The target is a DNA-binding helix-turn-helix protein from Leptospira, or possibly one domain of it. The site is a largely helical surface with adjoining loop residues, including the end of the chain, and the binder is a nanobody.

Target sequence: MDLEQAHREALIDYIREFAGAKRGNQALLAKESGVPGSRISHLINNTGRPPGMDGLLTLAEAIIKLHKV

Starting nanobody: QVQLQESGGGLVQPGSSLRLSCAASGFYFEIYPMHWVRQAPGKGPEWVSIISPFGDETNYATSVKGRFSISRDNPSKTLYLQMNSLRPEDSAVYYCAREKPPRIGPDEDPDLDYRGQGTQVTVSS

Structure prediction before any mutation:
Amino acid sequence: MDLEQAHREALIDYIREFAGAKRGNQALLAKESGVPGSRISHLINNTGRPPGMDGLLTLAEAIIKLHKV
Amino acid sequence: QVQLQESGGGLVQPGSSLRLSCAASGFYFEIYPMHWVRQAPGKGPEWVSIISPFGDETNYATSVKGRFSISRDNPSKTLYLQMNSLRPEDSAVYYCAREKPPRIGPDEDPDLDYRGQGTQVTVSS
Repeated sequence: MDLEQAHREALIDYIREFAGAKRGNQALLAKESGVPGSRISHLINNTGRPPGMDGLLTLAEAIIKLHKV
Repeated sequence: QVQLQESGGGLVQPGSSLRLSCAASGFYFEIYPMHWVRQAPGKGPEWVSIISPFGDETNYATSVKGRFSISRDNPSKTLYLQMNSLRPEDSAVYYCAREKPPRIGPDEDPDLDYRGQGTQVTVSS
């Protein structure tokens, strides 16, 4: 497994885990990232064309910004 | 495979300082909030501190605030705890822990899915 594919899988797992952790997290992610909720749903359900690294990083950065210590 | 390994503990006198390290591997360290938790003999675990994934936000238990400082170095995948003005009640095994995908606010209990084997800190009176 090449390094880029390993990072890609890690980002996908991270995003899916956040979205499934609490009701409403998917809606918050759409709002914070600016990514349409339908595209987030496709990622979560593994449907449609897989997102590129830029899309995955946008979603991951949004999750990080939503976190409060 | 997720691995966390703590180091830097020891036996010190009250008022001393120690710096703990936590080496992380097997996961994308830089996107996870990280915690320090401690456990004294015969007691339940006590949360100590959290640091955000980018290291720009931190928080502390009231018992250690002002004396302990959490930091991280994402390029080296290492978490730190600087402990100053140590007291006998700080004696414990200290663990670093990874938070599952981040909680939204400090009101929510963090869901910690992995921790290391710990490092012993003993502060003798």

Every structure and outcome here was computed, with effects on binding estimated from models of the complex and not measured. Residues are numbered sequentially along each chain, not by an antibody scheme.

In the starting model, the nanobody's CDR1 lay against target residues Ala10, Leu11, Tyr14 and His67, while CDR2 covered Ile64 and Val69. CDR3 reached from the target's Glu17, Phe18 and Lys22 across to His67 and Lys68. Each variant was made from the incumbent, the best design at that point, and compared with it.

Pro101Leu, in CDR3, probably made the modelled interaction weaker. The proline had rested against the target's Phe18, whereas the leucine variant could not be placed reliably. Leucine is also nonpolar, but it lacks the ring that restrains proline's backbone, so the loop may have lost a useful shape. The starting design remained the incumbent.

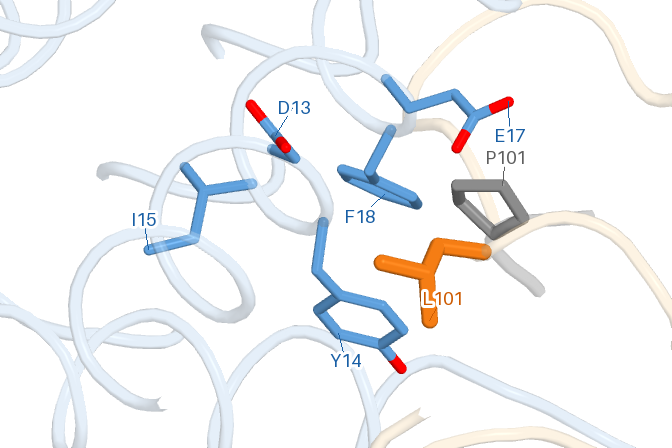
Pro101Leu laid onto the earlier design's pose, with the old side chain in gray, the new one in orange and target residues, including Tyr14, Glu17 and Phe18, in blue. Each close-up shows one of several predicted models, with close polar atoms joined by dashes; the discussion ignores those that don't recur across predictions.

With Ile104Gly, further along CDR3, the modelled interaction got weaker. Isoleucine had touched the target's Phe18 and Leu28, and its backbone had hydrogen-bonded to that of Lys68. No dependable arrangement emerged for glycine. Removing the side chain both takes away hydrophobic surface and loosens the backbone, and either could have contributed.

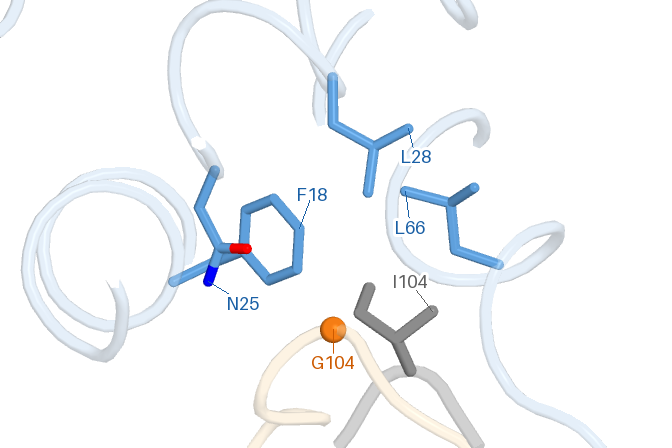
Ile104Gly with target residues Phe18, Asn25, Leu28 and Leu66.

Tyr28Ile, in CDR1, made the modelled interaction much stronger. Tyrosine had lain against the target's Ala10 and Leu11, and isoleucine kept those contacts while also reaching His7. A compact, branched hydrocarbon may fit this aliphatic stretch of helix better than a broad ring with a polar tip. CDR3 gained contacts too: Pro101 met the target's Tyr14, and Arg103 formed a backbone hydrogen bond to the target's His67. This variant became the incumbent.

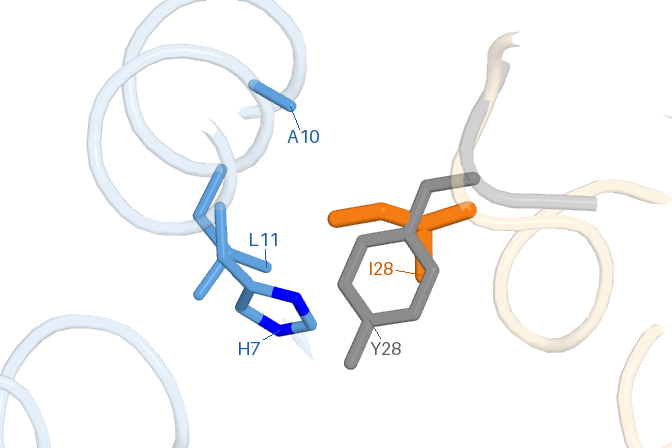
Tyr28Ile beside target residues His7, Ala10 and Leu11.

Pro101Lys, in CDR3, left the modelled interaction far weaker. In the incumbent, the proline sat against the target's Tyr14, Glu17 and Phe18, but the lysine variant had no trustworthy placement. A positive charge near Glu17 might look attractive, yet a long, flexible side chain was probably a poor substitute for a small, rigid ring among aromatic residues.

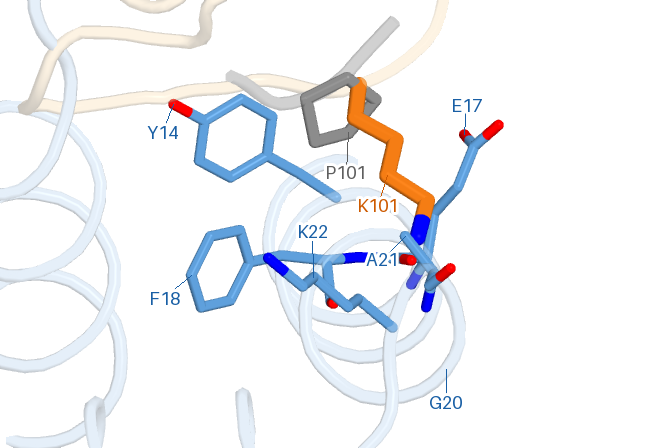
Pro101Lys superimposed on the earlier design's pose, near target residues Tyr14, Glu17, Phe18 and Lys22.

The modelled interaction also weakened sharply with Tyr32Leu, in CDR1. The binder's tyrosine had leaned on the target's Tyr14, and with leucine the complex became uncertain. Aromatic rings offer each other broad, flat surfaces, which a shorter, branched side chain may have been unable to reproduce.

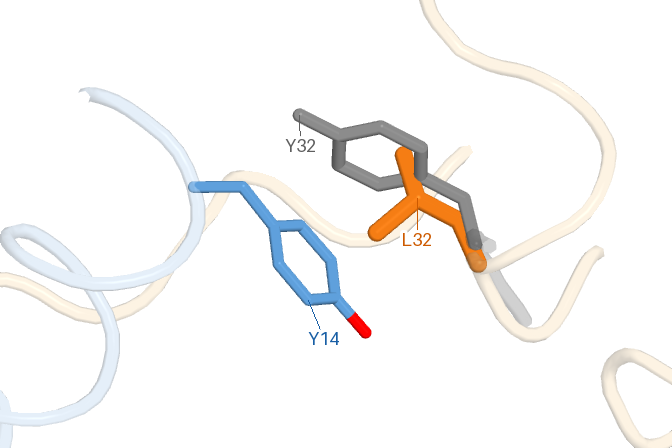
Tyr32Leu laid onto the earlier design's pose, with the target's Tyr14.

Phe54Leu, in CDR2, strengthened the modelled interaction. Phenylalanine and leucine both touched the target's Ile64, so the contacts alone did not explain the gain. Leucine may simply have nested more comfortably against another branched aliphatic side chain. The mutation was carried forward alongside Tyr28Ile.

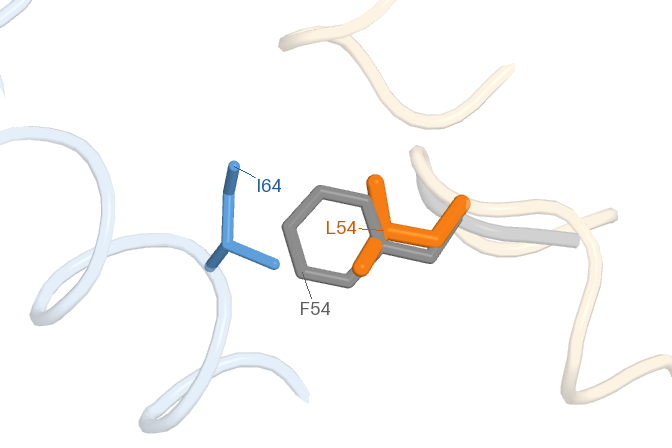
Phe54Leu next to the target's Ile64.

Arg103Phe, in CDR3, gave a much weaker modelled interaction. In the incumbent, the arginine made a backbone hydrogen bond to the target's His67 and also hydrogen-bonded to the backbone of Lys68 and Val69. The phenylalanine variant could not be positioned with confidence. Exposed backbone at the end of a chain favors polar partners, and a phenyl ring presumably could not stand in for arginine's hydrogen-bond donors.

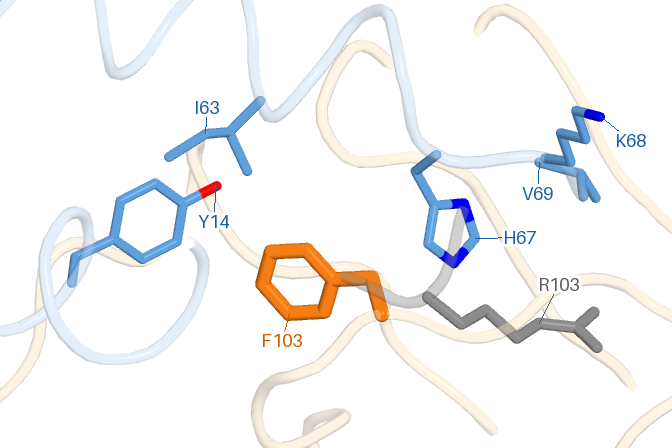
Arg103Phe with target residues Tyr14, Ile63, His67, Lys68 and Val69.

After Glu99Asp, at the start of CDR3, the modelled interaction was far weaker. Glutamate had only grazed the target's His67, and aspartate yielded no reliable complex. So slight a contact does not account for the loss. Because the mutation kept the charge and shortened the side chain by one carbon, reach may have mattered, either toward the target or within the nanobody.

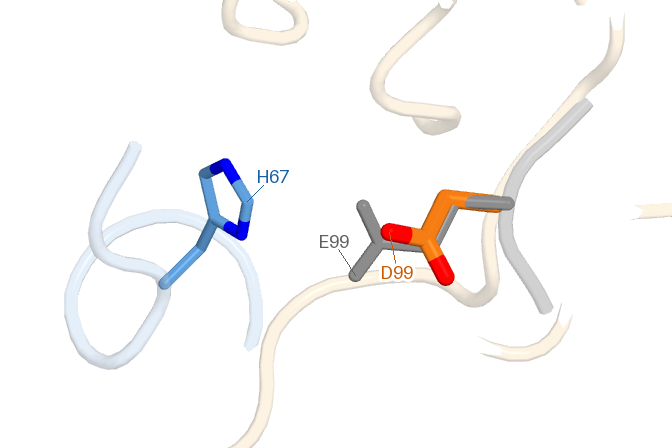
Glu99Asp overlaid on the earlier design's pose, with the target's His67.

Ser52Gly, in CDR2, greatly weakened the modelled interaction. Serine had made only glancing contact with the target's His67 and Val69, and the glycine variant's placement was uncertain. Again the contacts offered little explanation. One possibility is that glycine loosened the loop that presented the binder's Pro53 and Leu54 to the target's Ile64.

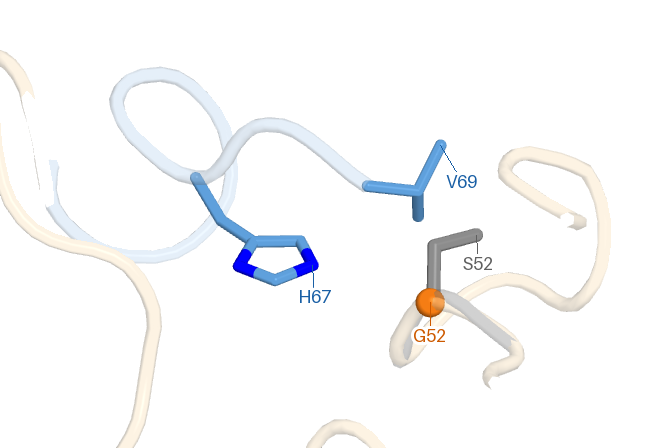
Ser52Gly laid onto the earlier design's pose, near target residues His67 and Val69.

With Ile104Tyr, in CDR3, the modelled interaction became much weaker. The incumbent's isoleucine lay against the target's Phe18, while the tyrosine variant found no convincing position. Taken with the glycine result, this suggested a space suited to a medium-sized nonpolar side chain, with tyrosine too bulky or too polar.

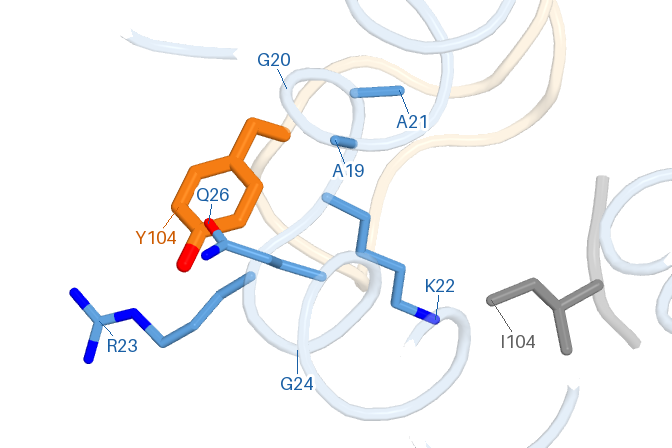
Ile104Tyr superimposed on the earlier design's pose, with target residues Ala19 through Gly24 and Gln26.

Tyr32His, in CDR1, weakened the modelled interaction by a wide margin. Where tyrosine had met the target's Tyr14, histidine left the binding arrangement unresolved. Histidine is aromatic but smaller and more polar. Since neither it nor leucine could substitute, the position seemed to need more than a ring or hydrophobicity alone, perhaps tyrosine's full size or its hydroxyl.

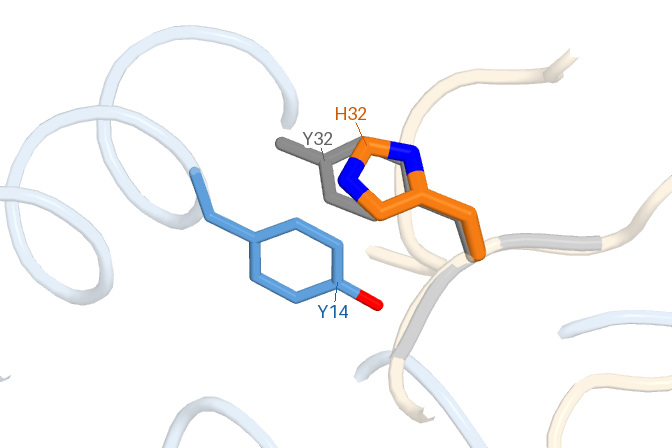
Tyr32His overlaid on the earlier design's pose, beside the target's Tyr14.

Pro101Asn, in CDR3, produced a far weaker modelled interaction. Proline had rested on the target's Glu17 and Phe18. Asparagine kept the Glu17 contact but exchanged packing against Phe18 for a hydrogen bond to its backbone, and the binder's Arg103 gained a backbone-to-backbone hydrogen bond with the target's Lys68. New hydrogen bonds need not be a net gain, because polar groups give up water to form them. As with leucine and lysine, the likely cost was proline's rigidity and close fit.

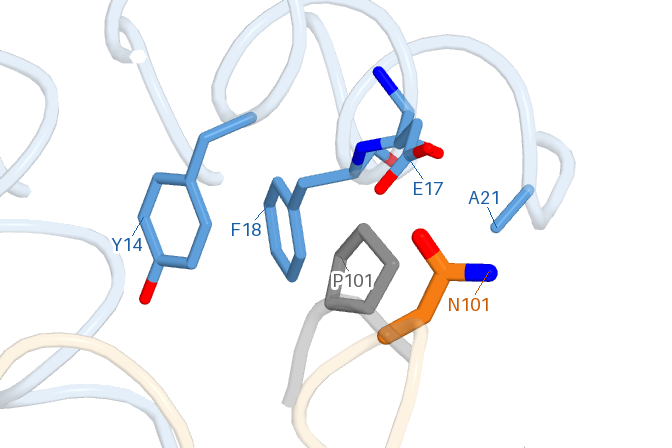
Pro101Asn among target residues Tyr14, Glu17, Phe18 and Ala21.

The modelled interaction got much weaker with Ile104Pro, also in CDR3. Isoleucine's contact with the target's Phe18 gave way to a proline contact with Leu28. Proline is nonpolar, but it reaches less far, constrains the backbone and has no amide hydrogen to donate. Glycine, tyrosine and proline together pointed to a preference for isoleucine's particular size and shape.

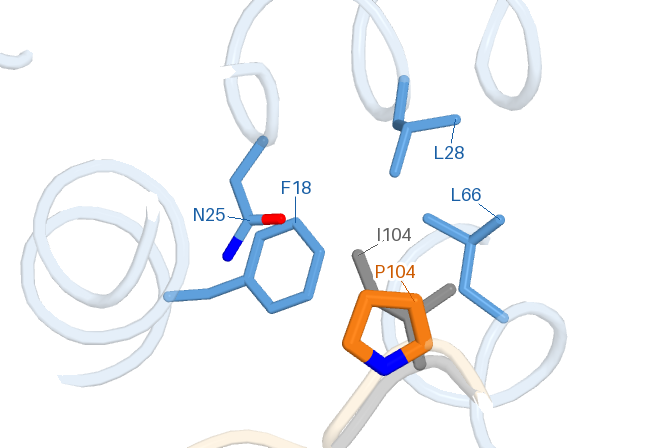
Ile104Pro with target residues Phe18, Asn25, Leu28 and Leu66.

Pro101Lys, now made in the incumbent carrying Tyr28Ile/Phe54Leu, again made the modelled interaction far weaker. Proline had touched the target's Glu17 and Phe18, and lysine once more gave no dependable complex. The change in CDR2 had evidently not relaxed the demands on this CDR3 position.

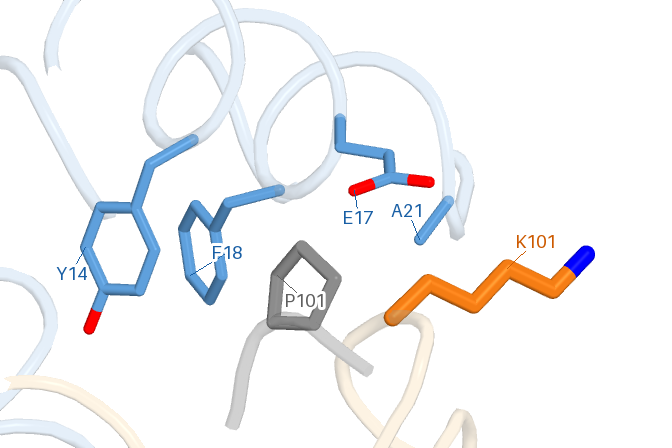
Pro101Lys laid onto the earlier design's pose, with target residues Tyr14, Glu17, Phe18 and Ala21.

With Gly105Asp, in CDR3, the modelled interaction became much stronger. Glycine had brushed the target's Lys68, and aspartate only brushed Lys22. The clearer changes were next door: the binder's Arg103 gained a backbone-to-backbone hydrogen bond with the target's Lys68, and Ile104 came against the target's Leu66. Replacing a flexible glycine may have settled the loop in a better-fitting shape, and a negative charge near these lysines may also have helped. This variant became the incumbent.

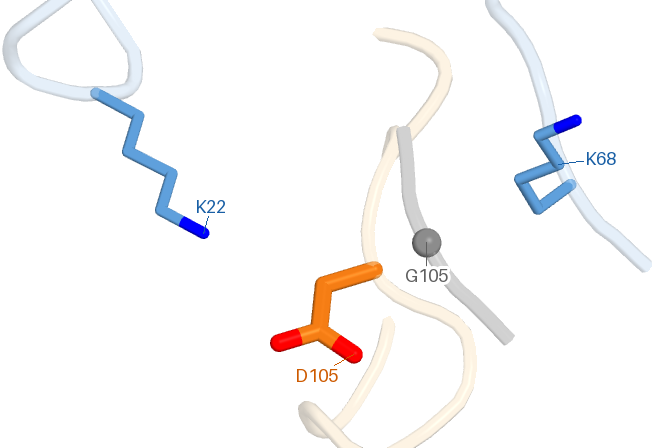
Gly105Asp with target residues Lys22 and Lys68.

Pro53Leu, in CDR2, made the modelled interaction much weaker. Leucine touched the target's Ile64 just as proline had, but the binder's Ile31 and Leu54 both lost their contact with that residue. The larger side chain may have crowded out its neighbors, or losing the proline may have reshaped the loop. The mutation was not kept.

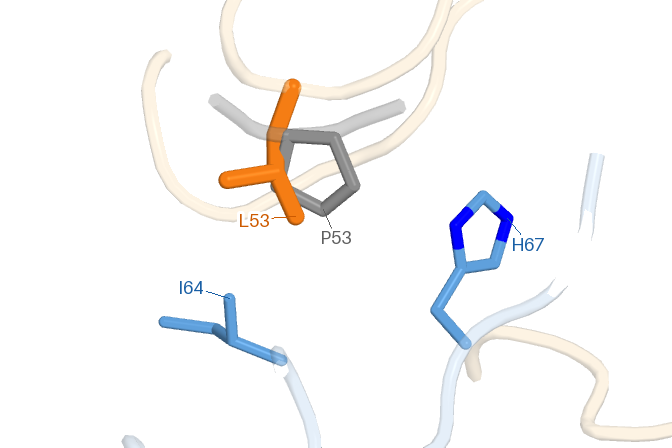
Pro53Leu beside target residues Ile64 and His67.

The best design overall was Tyr28Ile/Phe54Leu/Gly105Asp, with a confidently predicted interface and a modelled interaction far stronger than that of the start.

Final nanobody: QVQLQESGGGLVQPGSSLRLSCAASGFIFEIYPMHWVRQAPGKGPEWVSIISPLGDETNYATSVKGRFSISRDNPSKTLYLQMNSLRPEDSAVYYCAREKPPRIDPDEDPDLDYRGQGTQVTVSS

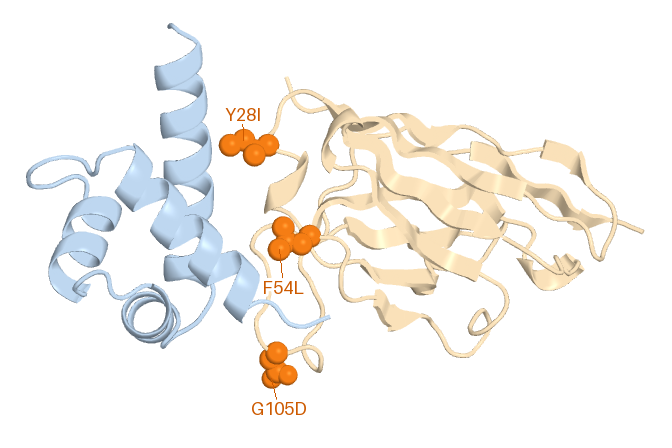
The whole final complex, with the target in pale blue, the binder in pale orange and the side chains changed by Tyr28Ile/Phe54Leu/Gly105Asp as orange spheres.

Against this target, the predictions favor compact aliphatic side chains on the nonpolar helical patches: isoleucine at binder position 28 for the target's His7, Ala10 and Leu11, and leucine at 54, together with Ile31 and Pro53, for the target's Ile64. The target's Tyr14 is best met by the binder's Tyr32, supported by packing and a backbone hydrogen bond from Ile31.

In CDR3, they favor Pro101 and Ile104 against the target's Phe18, Arg103 along the backbone near the target's Lys68, and aspartate over glycine at 105. The final model also has Pro102 against the target's Tyr14, Ile63 and His67, and salt bridges from Lys100 and Glu108 to the target's Glu17 and Lys22 respectively, though those binder positions were not varied.

The predictions argue against replacing the binder's prolines at 53 and 101, shrinking Tyr32, putting a nonpolar ring at 103 or greatly changing the size or shape of Ile104. They also favor keeping Ser52 and Glu99, the latter hydrogen-bonded to the target's His67 in the final model. Both had looked marginal from their contacts, yet a small change to either greatly weakened predicted binding.